# Side-chain replacements in a nanobody against TniQ

## Starting design

The starting design is a 125-residue nanobody modelled against a TniQ protein from Bacteroidota, or possibly one domain of it. All structures, and all verdicts on whether binding improves, declines or holds, come from computation rather than measurement.

Target sequence: MSDHSISIVPKISSYPEKIFKAQTILTWLVSENIVKPELSDCVLSIDSGYAVSEGARLITAYPDQLPFDLITNGLEVITERRVFYTGENGMEECICPHCKENIAQENWRFLNNWYKQLSDELICPLCNVGTEIHQFRFEPEWGFSDLGFTFWNWPLLKESFIASFKEKLGSDISIVYTHI

Starting nanobody sequence: QVQLVESGGGVVQTGDSLMLSCTVSGHTDDVFITGWFRQTPRKQREFVAAIAILDGIVIYGNSVKGRFTVSRDNAKNMVYLRMNSLKPEDTAVYFCAVSKSLSLKSFVNQENLYWGQGTQVTVSS

Predicted starting complex, target first:
Amino acid sequence: MSDHSISIVPKISSYPEKIFKAQTILTWLVSENIVKPELSDCVLSIDSGYAVSEGARLITAYPDQLPFDLITNGLEVITERRVFYTGENGMEECICPHCKENIAQENWRFLNNWYKQLSDELICPLCNVGTEIHQFRFEPEWGFSDLGFTFWNWPLLKESFIASFKEKLGSDISIVYTHI
Amino acid sequence: QVQLVESGGGVVQTGDSLMLSCTVSGHTDDVFITGWFRQTPRKQREFVAAIAILDGIVIYGNSVKGRFTVSRDNAKNMVYLRMNSLKPEDTAVYFCAVSKSLSLKSFVNQENLYWGQGTQVTVSS
């Protein structure tokens, strides 16, 4: 029951033309033989994903740690609004940009406004000010978007690969490390 | 207060499929994980499946992986368990459960969960 993931998430709640961009990114990854083009049951989602392939050895400093021997070994492509969080410990730190208080110990229902697509803001439960979600400081870092790319059980990715990914997304990104 | 009501249990044959449903009502705005456990007489309650609401991560117990699928309908506050290729050893009372924590590990370890009454599933040889 011990799985982990690395998610690459634009710092954009509603990514413009997300379906087209997701397909462009996937085509790139397949063309580099980083993932297989066929969908399979290789991710921890109700949807399918794209299994790890041999080209992935080139985008990590730890190719021997790639999950070729695991069932859960692939890329999940997300095109719906999601909170990409760190998993087992829940919310450790979340600093409101207005009142500067840590709200991680409050009831986490303040995430619902964003998650249910009612707004791109969170309303701080302490000061009641609404602020755009990416202005809140989550430590460790979380991601908030309707476009994301989650690598299940992969080792750390090379900075050059992450830089290429960021360039293709055309925005700031969050790298979210999840452990379950 | 959160209330959970399971439905869809019954008697089926080996190899059949069955879908369980759970309605989650009451104060649900801080429910972040939903899932299923099962229990046979004289055994500990066994984790079956869970889904994390905010990121859609699903996890399965080893004995059901590949045969069972958990899903949910956010608009209706419902969670489902589709059980395929049923075996006699799947016979149990199935419980819907929810957590107000974001931790899937805490859910699997049955920490501070809210429980339904259970629904019986019986798989004949």

Residues are numbered sequentially along each chain, without an antibody numbering scheme.

All three binding loops meet the target. In CDR1, D29 and D30 form salt bridges with target R109, and F32 rests against target W108. In CDR2, I53 to V58 run past target Y115, V83, Y85, W152, I180 and L44, mixing nonpolar contact with backbone hydrogen bonds. In CDR3, L102 sits among target Y85, W108 and W142, while S103 and L104 reach target E88 and I180. Each design below is compared with the baseline, the best design up to that point.

## K100Y/L102W

K100Y/L102W ranks far worse than the starting design, which remains the baseline. Binder K100 only grazes target W108, but L102 fits among aromatic side chains and hydrogen-bonds through its backbone to target Y85. The variant cannot be placed reliably on the target. Added bulk may crowd this site, though the two replacements are not separated here.

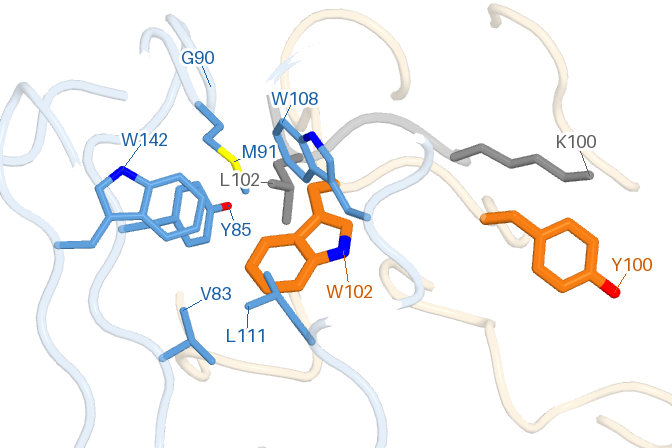
L102W and K100Y near target Y85, W108 and W142, with old side chains in gray, new ones in orange and target residues in blue. Throughout, dashed lines are the polar contacts of just the one model drawn; the text follows the consensus of the predictions, so the two can differ.

## S106R

S106R is predicted to bind better and becomes the baseline. Binder S106 has no persistent target contact, and arginine just reaches target E88. Attraction between opposite charges may help, but so faint a contact explains little.

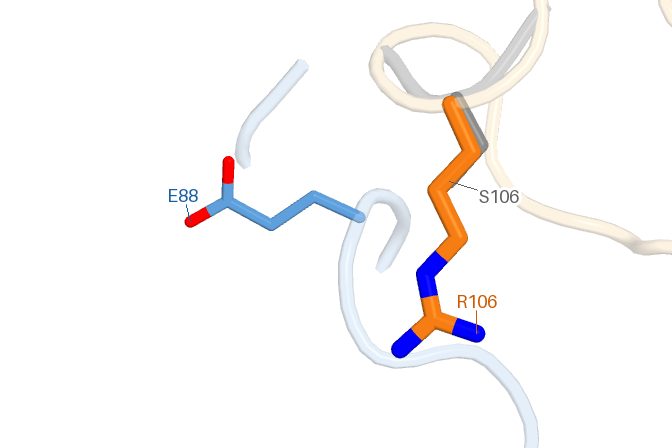
S106R beside target E88.

## D29R/L54K

D29R/L54K is predicted to destabilize the complex severely and is dropped. Binder D29 pairs with target R109, and L54 lies against target V83 and Y115. No dependable binding arrangement emerges for the variant. Either change could be responsible: one would bring like charges together, and the other would put a charge on a largely nonpolar surface.

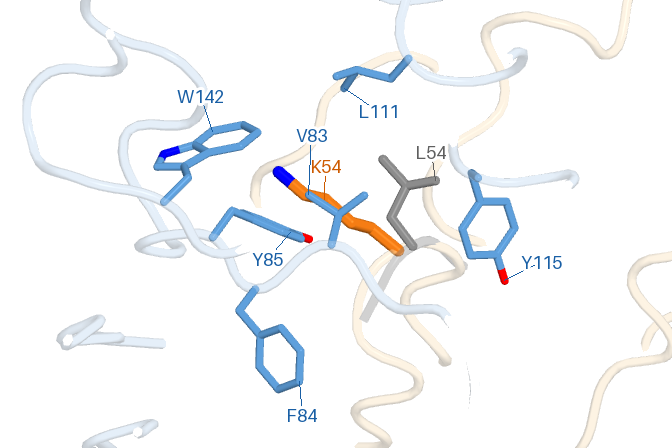
L54K, laid onto the earlier design's pose, near target V83, Y85, L111 and Y115.

## D30E/L54I

D30E/L54I ranks far worse, leaving the baseline unchanged. Binder D30 bonds to target N107 and R109, while L54 shares a backbone hydrogen bond with target V83. The variant's position on the target is uncertain. Both replacements preserve chemical character, so glutamate's extra length, isoleucine's branching near the backbone, or both may spoil a close fit.

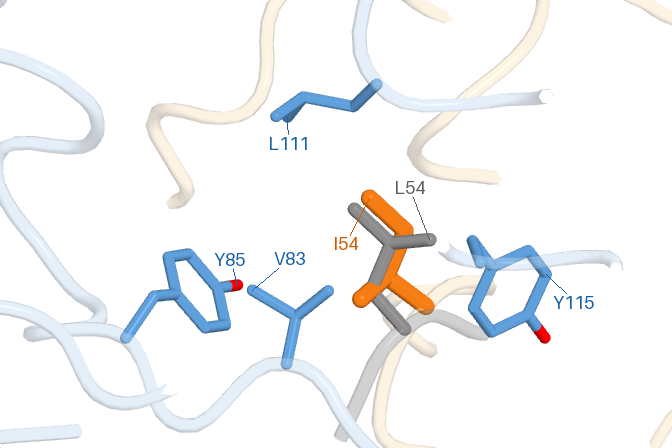
L54I near target V83, Y85, L111 and Y115.

## D55S

D55S is predicted to bind far better and is carried forward. Serine keeps the contact with target Y85, although the backbone hydrogen bond to target R82 is absent in this model. Binder L54 gains target L111, and D30 fits less closely against target N107. A small, neutral side chain plausibly costs less to bury beside Y85 than a carboxylate and lets the loop settle.

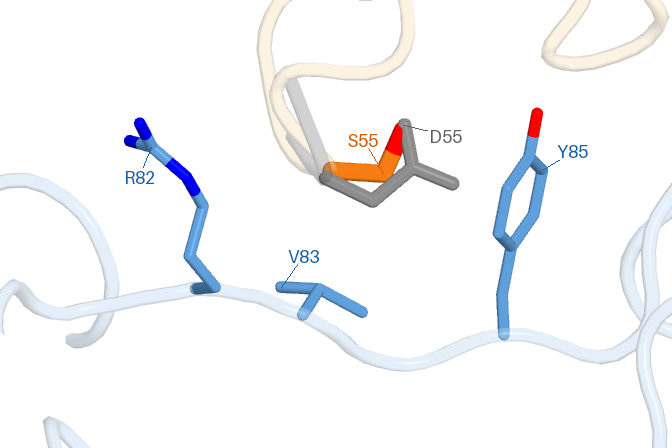
D55S near target R82, V83 and Y85.

## G56H

G56H is predicted to be harmless but no improvement, so glycine stays. Binder G56 skims target L44, S45 and R82, whereas histidine leans against R82 and hydrogen-bonds to it and to target Y115. Binder I59, K65 and L102 also gain contacts, but L102 loses its packing against target Y85. The gains and costs may cancel.

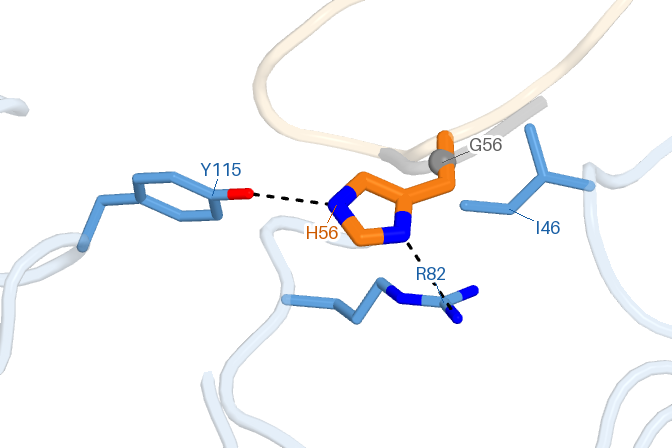
G56H near target I46, R82 and Y115.

## L102I

L102I ranks about level with the baseline and is not kept. Isoleucine retains target Y85 and W108 and adds target G90, while giving up target W142 and the backbone hydrogen bond to Y85. The site appears to accept either aliphatic shape.

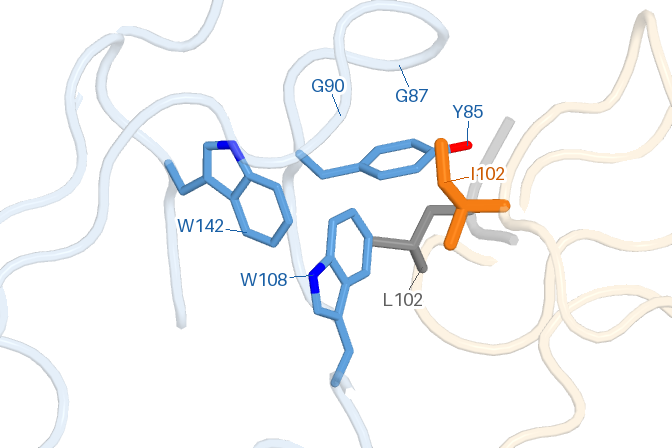
L102I among target Y85, G87, G90, W108 and W142.

## D29L/D30N

D29L/D30N is predicted to bind worse, and both aspartates stay. Binder L29 still touches target R109 and keeps the backbone hydrogen bond to target N112, but N30 only brushes target N107. The salt bridges to R109 disappear, and new hydrogen bonds from binder S103 and K105 to target E88 do not compensate. Lost charge pairing is the likely cause, with each position's share unresolved.

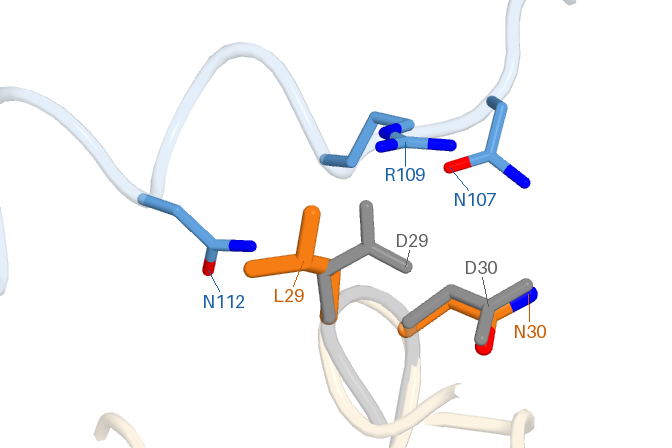
D29L and D30N beside target N107, R109 and N112.

## D30Q/S55D

D30Q/S55D ranks far worse and is discarded. It removes the aspartate that bonds to target N107 and R109 and restores the one beside target Y85, and no reliable placement results. Earlier designs with binder D55 did dock, so the longer, uncharged Q30 probably adds a penalty to that of undoing D55S.

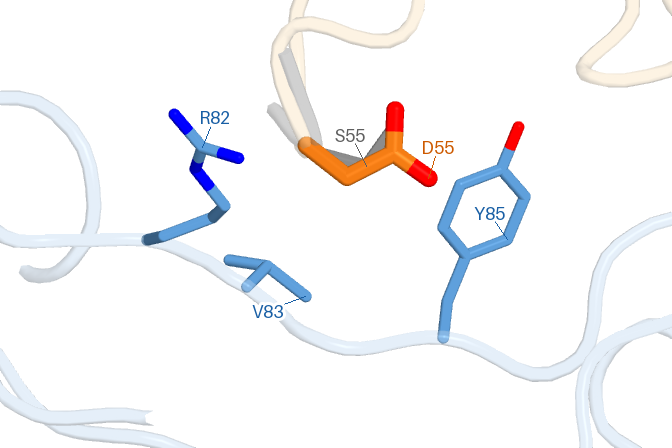
S55D near target R82, V83 and Y85.

## L54Q/S55F

L54Q/S55F is predicted to be very harmful, so the baseline stands. Binder Q54 keeps the backbone bond to target V83 and the contact with target Y115, but no longer nestles against V83 or target L111. Binder F55 covers V83 and target Y85. Although binder I57 and I59 gain contacts, I57 leaves target W152, V58 loses its backbone bond to target L44, and D30 loses its salt bridge. The polar and bulky replacements together seem to shift the wider interface.

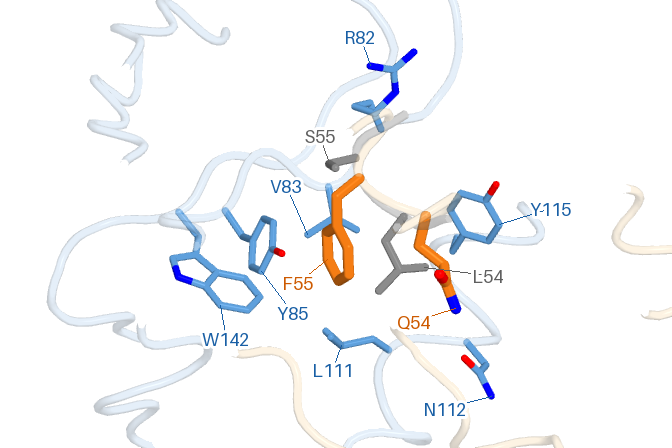
L54Q and S55F near target V83, Y85, L111 and Y115.

## F32W

With F32W, predicted binding is essentially unchanged, and phenylalanine is retained. The larger ring keeps target W108 and extends to target R109 and N112, while binder L54 loses target L111. There appears to be room for tryptophan, without net benefit.

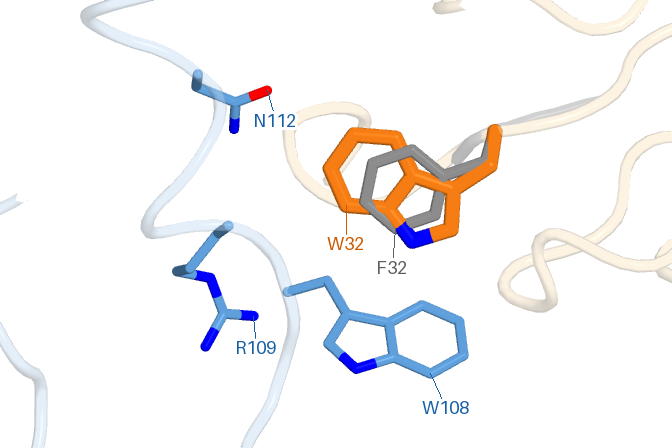
F32W beside target W108, R109 and N112.

## V58Y

V58Y ranks about the same and is not adopted. Tyrosine lies along target S45 and I46, giving up valine's packing and backbone hydrogen bond with target L44. Binder I59, L102 and S103 pick up contacts, while L102 pulls away from target Y85. This looks like an even exchange.

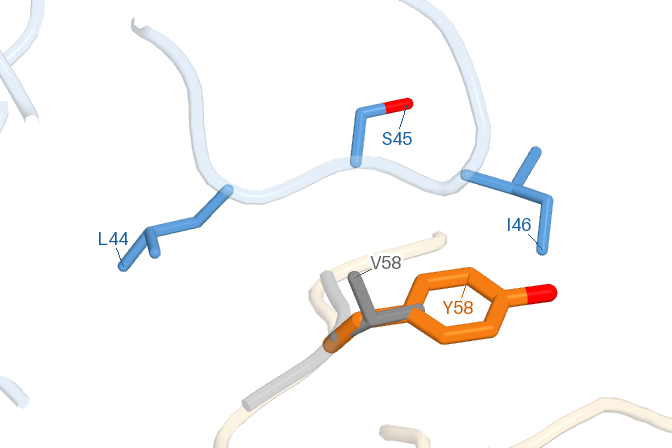
V58Y near target L44, S45 and I46.

## I59L/S101G

I59L/S101G is predicted to stabilize the complex, and both replacements enter the baseline. Binder I59 hardly reaches target L44, whereas leucine settles against L44 and target I180. Binder position 101 only grazes target W108 before and after. The added nonpolar contact is a plausible explanation, but glycine's flexibility could also contribute.

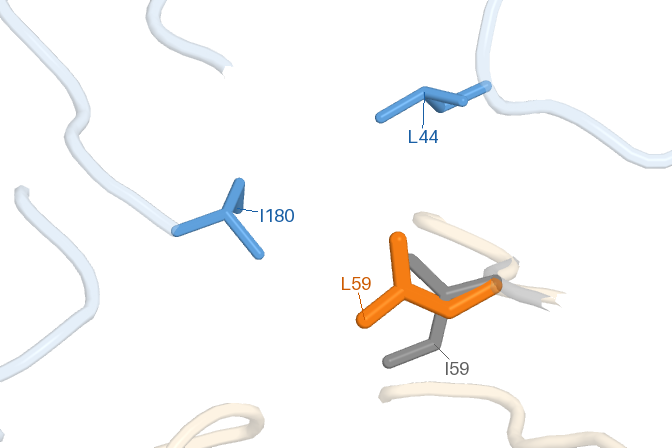
I59L beside target L44 and I180.

## F32V

F32V is predicted to bind worse and is set aside. Valine still touches target W108, but nearby contacts rearrange: binder D30 gains contacts with W108 and target R109, while D29 loses its packing against R109. Binder F47 gains target M1, and S103 loosens from target E88. Since tryptophan is tolerated, a broad aromatic face probably suits W108 better than a small aliphatic group.

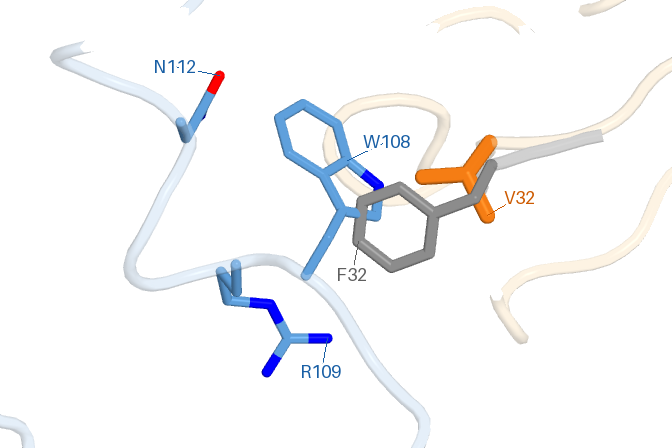
F32V beside target W108, R109 and N112.

## L102W

On its own, L102W ranks worse, so leucine stays. Tryptophan keeps target G90 and W108 but trades target Y85 and W142 for E88 and N89. Binder S103 loses its hold on E88, and D30 its hydrogen bond to target N107. The ring seems too large for the space that leucine or isoleucine fills. This variant still docks, suggesting that K100Y contributed to the earlier, larger loss, although the baselines differ.

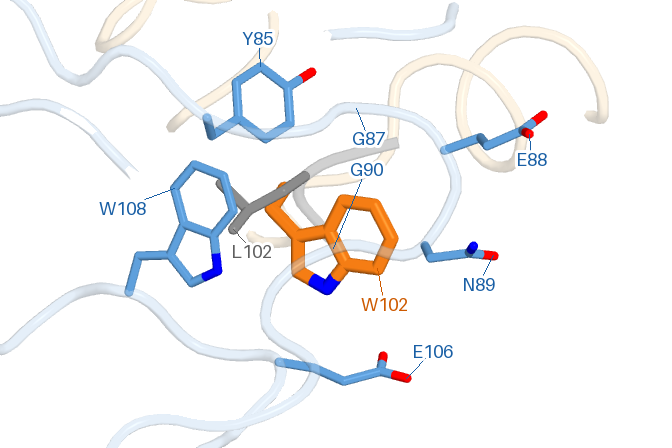
L102W near target Y85, E88, N89, G90 and W108.

## Final design

The best design carries D55S/I59L/S101G/S106R. It ranks far better than the start, and its interface is predicted with confidence, including a backbone hydrogen bond from binder S55 to target R82.

Final nanobody sequence: QVQLVESGGGVVQTGDSLMLSCTVSGHTDDVFITGWFRQTPRKQREFVAAIAILSGIVLYGNSVKGRFTVSRDNAKNMVYLRMNSLKPEDTAVYFCAVSKGLSLKRFVNQENLYWGQGTQVTVSS

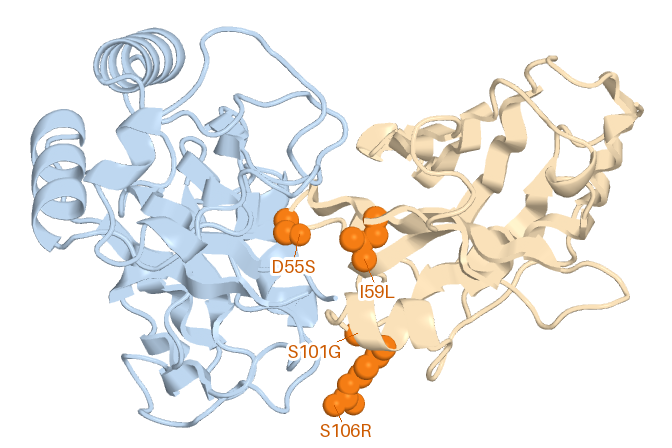
The final complex, with the target in pale blue, the binder in pale orange and side chains that differ from the start as orange spheres.

## What the predictions favor

The predictions favor an acidic pair at binder 29 and 30 facing target R109, an aromatic residue at 32 against target W108, and leucine or isoleucine at 102 beside target Y85 and W108. In CDR2, they favor small, neutral serine at 55 and nonpolar side chains at 57 and 59 against target W152, I180 and L44, with the evidence for L59 shared with G101. Leucine is the safest choice at 54, against target V83 and Y115, though it is only ever replaced alongside another residue. Arginine at 106, near target E88, is also favored.

They argue against neutralizing the acidic pair, aspartate at 55, valine at 32 and tryptophan at 102. Larger side chains at 32, 56 and 58 make new contacts without improving predicted binding, so added contact alone is a poor guide on this target.